Designing a minibinder against a nucleotidyltransferase domain-containing protein

The target was a nucleotidyltransferase domain-containing protein from Intrasporangiaceae.

Target sequence: MIERLSALRPRPSEAVAAKRAQVLAVLAEHRMSAPRVFGSAGRGTDGPGSDLDLLVDLADDGDLLDLIDGADALEELLGIPVDIVTSRSITADHEIARTAVPL

Starting minibinder: SKEMKKIMVKELEKVVEEFIKELEELKKFIDVPEKGAEKLLEMVKNFDEDDDIEDLIDLVKKMGKQIRLYKLIKQ

A model of the two together, with the target as the first chain:
């Protein structure tokens, strides 16, 4: 019974909080910085089946493969699916930009 | 089989070429980092029979997912 409870998957918000420094390091390895959380985890309504939605700054020399590889590395680290949106791809008044909360 | 891998690689090449066209259209509206798609096309064209085709398929699928995400953001 206790072992089954320990196998429960954490909410994305809990997983990120537990491994914040490692998340920042993985993002930096892939030319990404300043992660902010949006979607259900950003609103505090996430559950065990939720994705982690991140808004990031991508370095000027970063490319699409950095986003893909970074999301994969985070998914491996956290055990949950990760979507990444770049800040330069949205305007400041976009709902994502207005509602995202710093990691 | 080797012939099936060649067919699959040709299909992946077409898919990535379409991704590049889609990114060029998105560029008209949002700032997207399109260079990665050309790198992926090169990886597909340089596919070696000793390489794992499944890894390449996964990467192409993930690029498609990212492009879909950009399309949603554009709205």
């Amino acid at each position: 019974m206790i072992e089954r409870l320990s196998a429960l998957r954490p909410r994305p918000s809990e997983a990120v909080a537990a491994k914040r420094a490692q998340v920042l390091a993985v993002l930096a390895e892939h030319r990404m910085s300043a992660p902010r959380v949006f979607g259900s985890a950003g609103r505090g309504t996430d559950g065990p089946g939720s994705d982690l939605d991140l808004l990031v700054d991508l370095a000027d020399d970063g490319d699409l493969l950095d986003l893909i590889d970074g999301a994969d590395a985070l998914e491996e680290l956290l055990g949950i699916p990760v979507d990444i949106v770049t800040s330069r791809s949205i305007t400041a008044d976009h709902e994502i930009a207005r509602t995202a909360v710093p990691l | 089989s080797k012939e099936m891998k060649k067919i699959m690689v040709k299909e992946l090449e077409k898919v990535v070429e379409e991704f590049i066209k889609e990114l060029e259209e998105l560029k008209k509206f949002i700032d997207v980092p399109e260079k990665g798609a050309e790198k992926l096309l090169e990886m597909v064209k340089n596919f070696d029979e000793d390489d794992d085709i499944e890894d390449l398929i996964d990467l192409v699928k993930k690029m498609g997912k990212q492009i879909r995400l950009y399309k949603l953001i554009k709205q």

Every structure and every effect on binding described here was predicted by computer, not measured in a laboratory.

The first round made three substitutions in the binder: Ile30 to Met, Lys39 to Glu and Lys62 to Tyr. Together they greatly decreased its predicted affinity. Lys39, in the second helix, had formed a salt bridge with the target's Asp63, and glutamate put a like charge there instead. Tyr62, in the third helix, traded a salt bridge with the target's Asp72 for a hydrogen bond to Glu75, while Met30, in a loop, settled against the target's Ser89. Charge repulsion was a plausible culprit, though no substitution was tested alone. We kept the starting design.

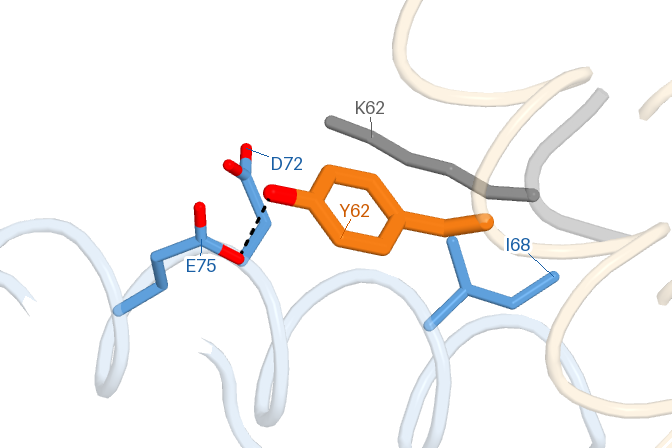
Lys62 to Tyr near the target's Ile68, Asp72 and Glu75, with the old side chain gray, the new one orange and target residues blue. The close-ups each come from a single predicted structure, whose polar contacts are dashed; some don't hold up in repeat predictions, and the text doesn't count them.

In round two, with Lys21 changed to Glu, the binder was predicted to bind about as strongly. Neither side chain at this first-helix position made lasting contact with the target, which probably explained why reversing the charge mattered so little. The substitution was not kept.

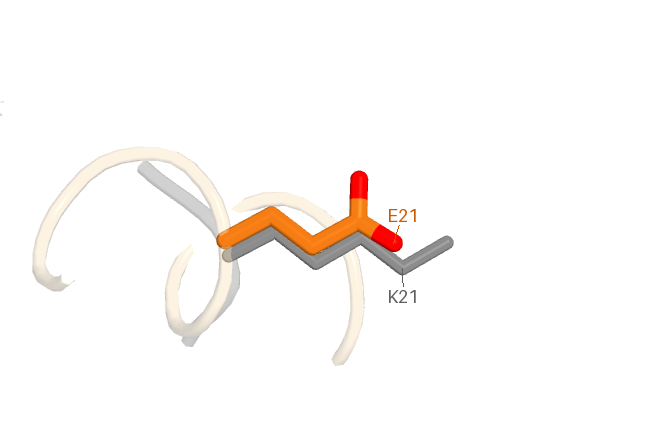
Lys21 to Glu, with no target residue close enough to draw.

Round three changed Lys39 to His, which likely disfavored complex formation. Histidine still lay against the target's Leu65 but lost the salt bridge to Asp63. Being shorter than lysine and mostly uncharged at neutral pH, it was a poor partner for aspartate. As with glutamate, the result suggested that a positive charge belonged here, and lysine stayed.

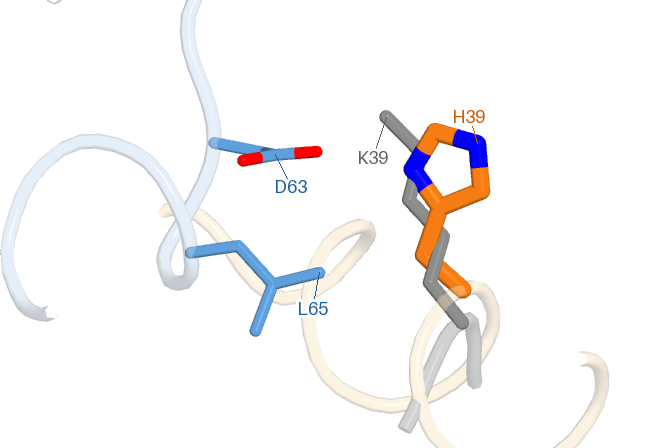
Lys39 to His beside the target's Asp63 and Leu65.

Round four combined Asp31 to Leu, Gln66 to Arg and Tyr70 to Phe, and predicted affinity fell sharply. Previously, the binder's loop residue Asp31 had rested on the target's Arg88. In the third helix, Gln66 had hydrogen-bonded to the backbone of the target's Ile84, and Tyr70 had leaned on its Ser89. The new complex could not be modelled reliably, so there were no new contacts to interpret, and we discarded the set.

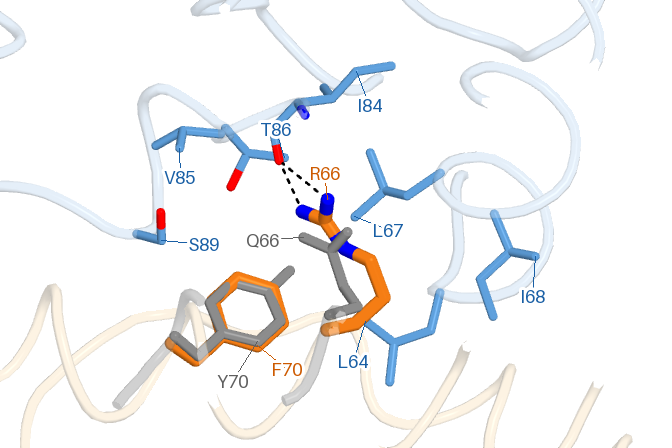
Gln66 to Arg and Tyr70 to Phe near the target's Leu64, Leu67, Ile84 and Ser89.

With Leu59 changed to Ala in round five, the binder was expected to bind less strongly. From the third helix, leucine had reached the target's Leu65, whereas alanine made no steady contact. Shortening the side chain presumably left that hydrophobic surface less well covered, so leucine remained.

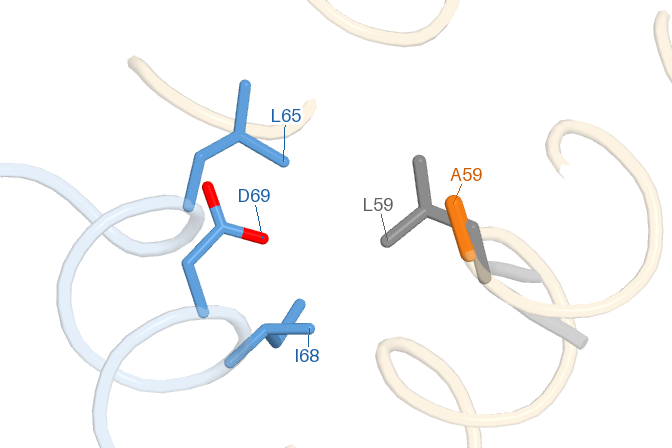
Leu59 to Ala near the target's Leu65, Ile68 and Asp69.

Round six, Tyr70 to Thr, likely left complex formation unaffected. The smaller threonine only grazed the target's Ser89. Elsewhere, the binder's Gln66 and Leu69 lost their packing on the target's Leu64 and Val85, while its Asp31 gained a backbone hydrogen bond to Ser89 and its Ile73 reached Ile96. These shifts may have cancelled out, and the starting design stood.

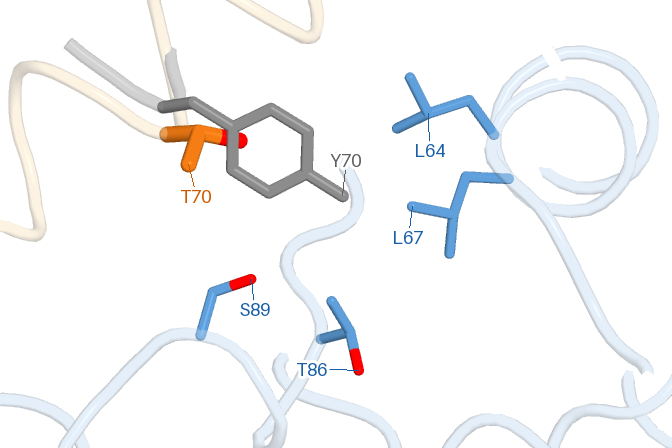
Tyr70 to Thr near the target's Leu64, Leu67, Thr86 and Ser89.

Round seven changed Leu40 to Ile, which increased the binder's predicted affinity. Leucine, in the second helix, had hardly reached the target's Leu65, but isoleucine packed against it. The two are the same size, so branching closer to the backbone apparently gave a better fit. The binder's Lys39 and Met63 lost some packing, on the target's Asp63 and Ile68 respectively, but this became the best design so far.

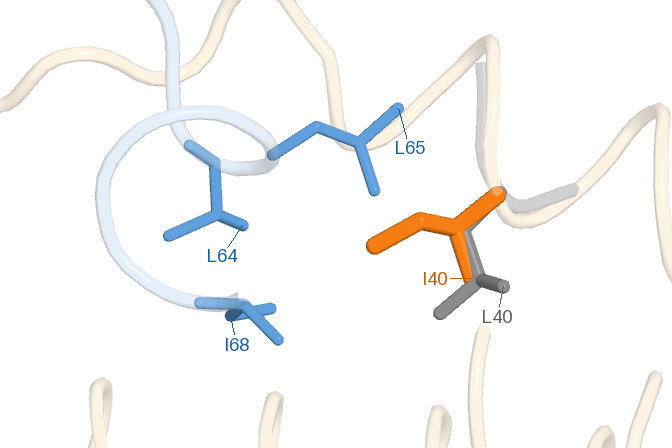
Leu40 to Ile beside the target's Leu64, Leu65 and Ile68.

Round eight introduced Ala37 to Ser, Leu69 to Met and Tyr70 to Met, and this binder was predicted to bind less strongly than the best design so far. Ser37, like alanine, only brushed the target's Leu64. In the third helix, residue 69 moved from the target's Val85 to its charged Asp83, and residue 70 left Ser89 for a faint touch on Leu64. Two flexible methionines may have fitted less snugly, but their effects could not be separated from the serine's. None was kept.

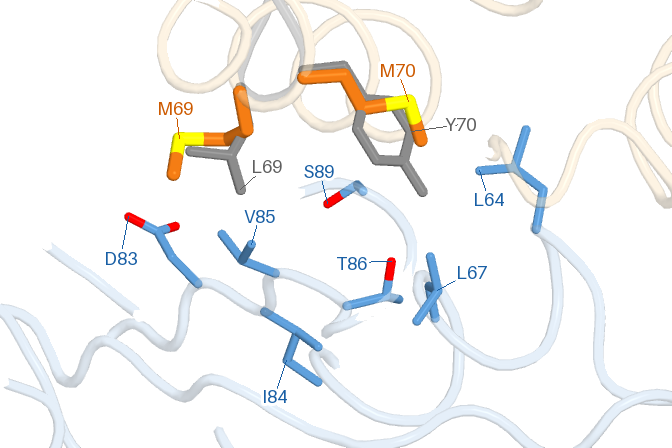
Leu69 to Met and Tyr70 to Met near the target's Leu64, Asp83, Val85 and Ser89.

In round nine, Glu42 to Asn, Met63 to Phe and Ile73 to Val together likely made little difference to complex formation. The binder's residue 42 stayed clear of the target, and Phe63 lay on the target's Leu64 as methionine had. Val73, late in the third helix, preserved the contacts with the target's Val85 and Ile90 and the backbone hydrogen bond to His94. Similar contacts fitted a similar outcome, and we did not carry these forward.

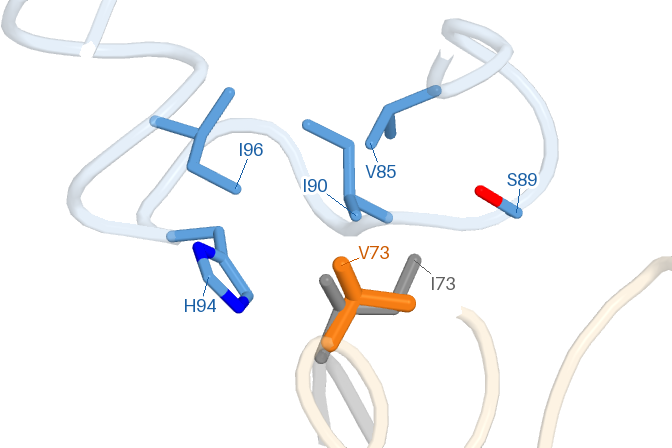
Ile73 to Val among the target's Val85, Ser89, Ile90, His94 and Ile96.

Round ten, Gln66 to Met, did not appreciably alter predicted affinity. Methionine stayed on the target's Leu64 but gave up Leu67 and the hydrogen bond to the Ile84 backbone. The binder's Pro33 also lost a backbone hydrogen bond to Leu64. Meanwhile its Tyr70 formed new hydrogen bonds with the target's Thr86, which may have compensated. Glutamine stayed.

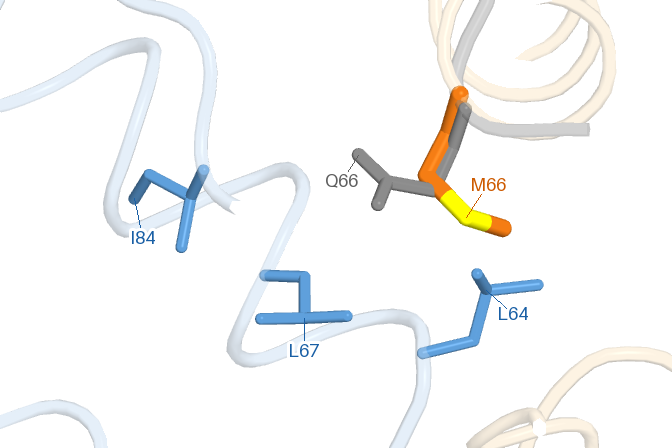
Gln66 to Met beside the target's Leu64, Leu67 and Ile84.

Round eleven changed Tyr70 to Phe on its own, and the binder was expected to bind more strongly. Tyrosine had packed against the target's Ser89, while phenylalanine lightly touched Leu64, Leu67 and Ser89. The binder's Met63 also regained the target's Ile68. A ring without a hydroxyl may have suited the nearby leucines, although such light contacts explained the gain only partly. This became the best design so far, even though the same substitution had been in round four's discarded set.

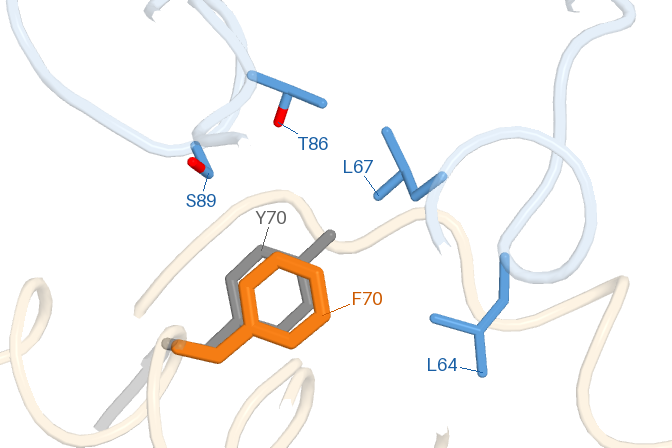
Tyr70 to Phe near the target's Leu64, Leu67, Thr86 and Ser89.

Round twelve combined Lys35 to Gly, Lys62 to Gly and Met63 to Phe, which likely favored complex formation. Gly35, in the loop, only skimmed the target's Asp63 and Leu64. Gly62 gave up the salt bridge to Asp72 and most of the contact with Ile68, so that bridge was evidently dispensable here. Phe63 covered the target's Leu64 and Ile68 as methionine had, and the binder's Lys65 gained a hydrogen bond to the target's Val82 backbone. Since Phe63 had brought no evident gain in round nine, it may have benefited from its new neighbors, but that was not tested. All three went into the best design so far.

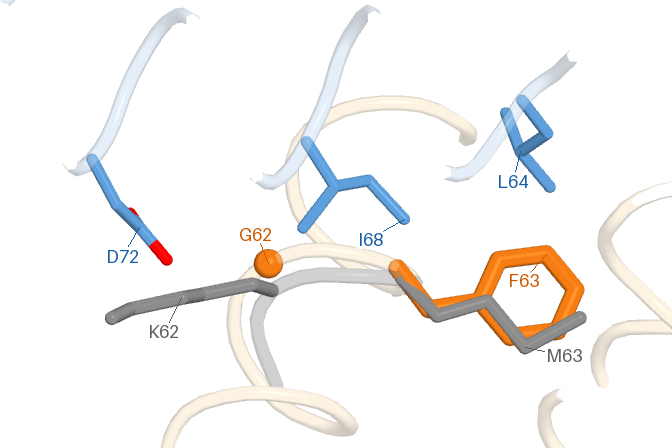
Met63 to Phe and Lys62 to Gly near the target's Leu64, Ile68 and Asp72.

In round thirteen, Gln66 to Leu greatly decreased predicted affinity. Leucine packed against the target's Leu64, Leu67 and now Ile68, yet it could not hydrogen-bond to the Ile84 backbone. Methionine had lost that bond at no apparent cost, but it is more flexible, and Tyr70 had then supplied other hydrogen bonds, which Phe70 could not. An uncompensated polar loss or leucine's branched shape may therefore have been responsible. We retained glutamine.

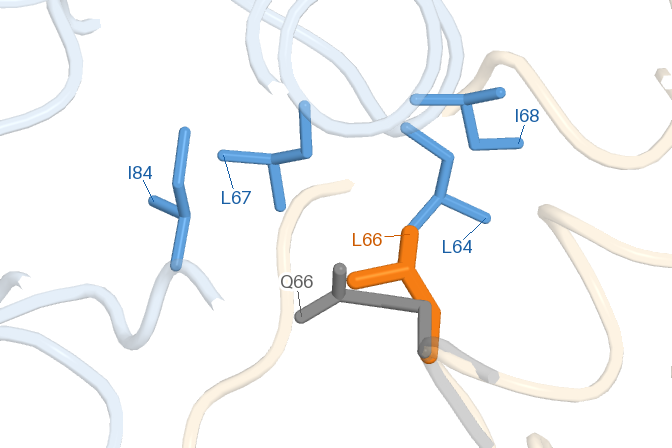
Gln66 to Leu among the target's Leu64, Leu67, Ile68 and Ile84.

Round fourteen returned Gly35 to Lys, and the binder was predicted to bind about as strongly. Glancing contacts gave way to a backbone hydrogen bond with the target's Leu64, and the binder's Val32 gained one with Arg88. The unchanged outcome suggested that round twelve's gain had come from position 62, position 63 or both. Glycine stayed.

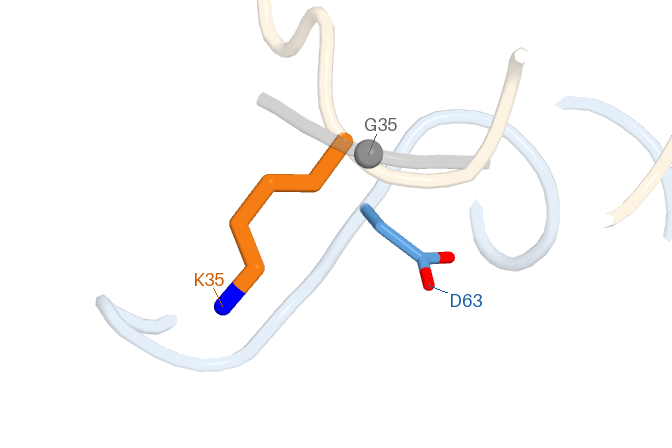
Gly35 to Lys near the target's Asp63.

Round fifteen made Pro33 to Leu, Ile40 to Leu and Ile73 to Phe, which likely disfavored complex formation strongly. No trustworthy arrangement of the two proteins emerged. The set had removed a rigid loop proline resting on the target's Leu58 and Asp63, undone the improved packing on its Leu65, and enlarged a side chain nestled against its Val85, Ser89 and Ile90. Any of these could have contributed, and none was kept.

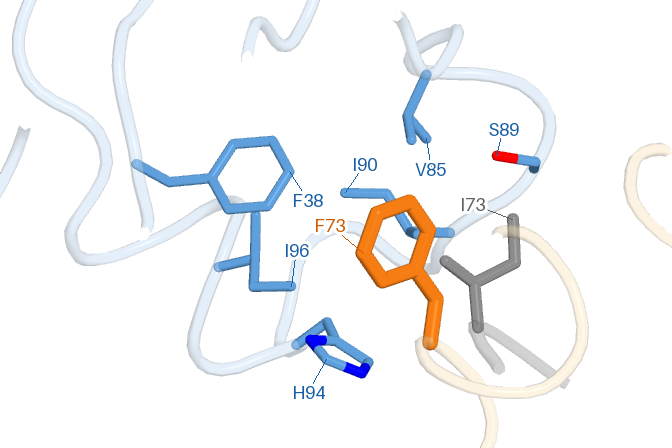
Ile73 to Phe near the target's Phe38, Val85, Ser89, Ile90, His94 and Ile96.

Round sixteen changed Ile73 to Trp, and predicted affinity dropped steeply. Tryptophan kept the target's Val85 and the backbone hydrogen bond to His94, but exchanged Ser89 and Ile90 for Phe38 and Ile96. Farther away, the binder's Phe63 lost the target's Ile68, and its Lys65 lost a salt bridge to Glu75. The bulky ring probably displaced the helix, a reading consistent with the results for sets containing valine and phenylalanine here. Isoleucine remained.

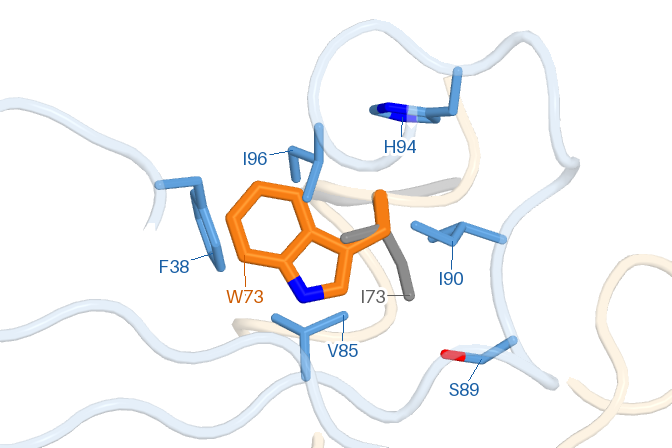
Ile73 to Trp near the target's Phe38, Val85, Ser89, Ile90, His94 and Ile96.

With Asp50 changed to Asn in round seventeen, the binder was expected to bind much as before. This loop position had no stable contact with the target in either form, so removing its charge presumably mattered little. The substitution was not kept.

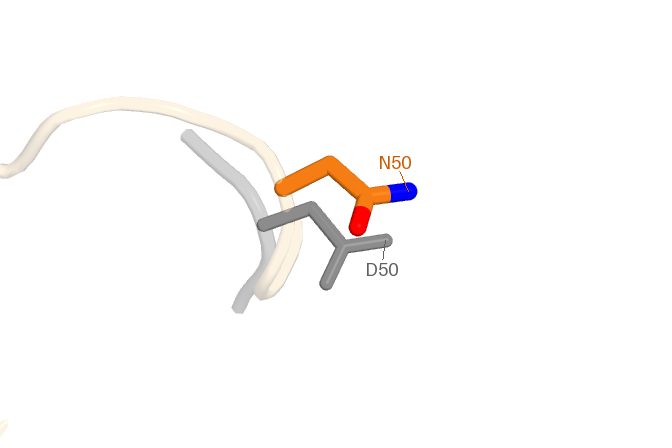
Asp50 to Asn, with no target residue near enough to show.

The best design overall came from round twelve and carried Lys35 to Gly, Leu40 to Ile, Lys62 to Gly, Met63 to Phe and Tyr70 to Phe. It was predicted to bind far better than the starting design, with a confidently modelled interface.

Final minibinder: SKEMKKIMVKELEKVVEEFIKELEELKKFIDVPEGGAEKILEMVKNFDEDDDIEDLIDLVKGFGKQIRLFKLIKQ

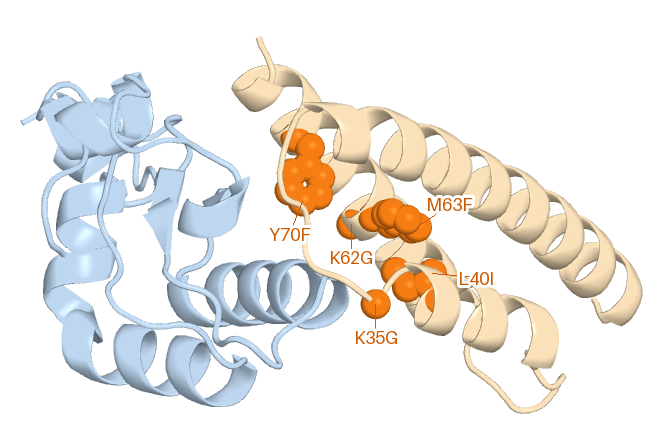
The final complex, with the target pale blue, the binder pale orange and side chains that differ from the start as orange spheres.

What did this target want from a binder? The predictions favored hydrophobic cover for its Leu64, Leu65 and Ile68, supplied by the binder's Ile40, Leu59, Phe63 and Phe70. They favored a compact aliphatic side chain at binder position 73, against the target's Val85 and Ile90, and lysine at position 39, facing its Asp63. Glutamine at 66, bonding to the target's Ile84 backbone, was the safest choice there. The final model also placed the binder's Lys65 against the target's Glu75 and Asp83, its Asp31 against Arg88 and its Pro33 against Leu58, though these were never tested singly. The predictions argued against removing the positive charge at 39, shrinking 59, placing leucine at 66 or crowding 73 with a large ring, and showed little preference among the residues tried at 21, 35 and 50.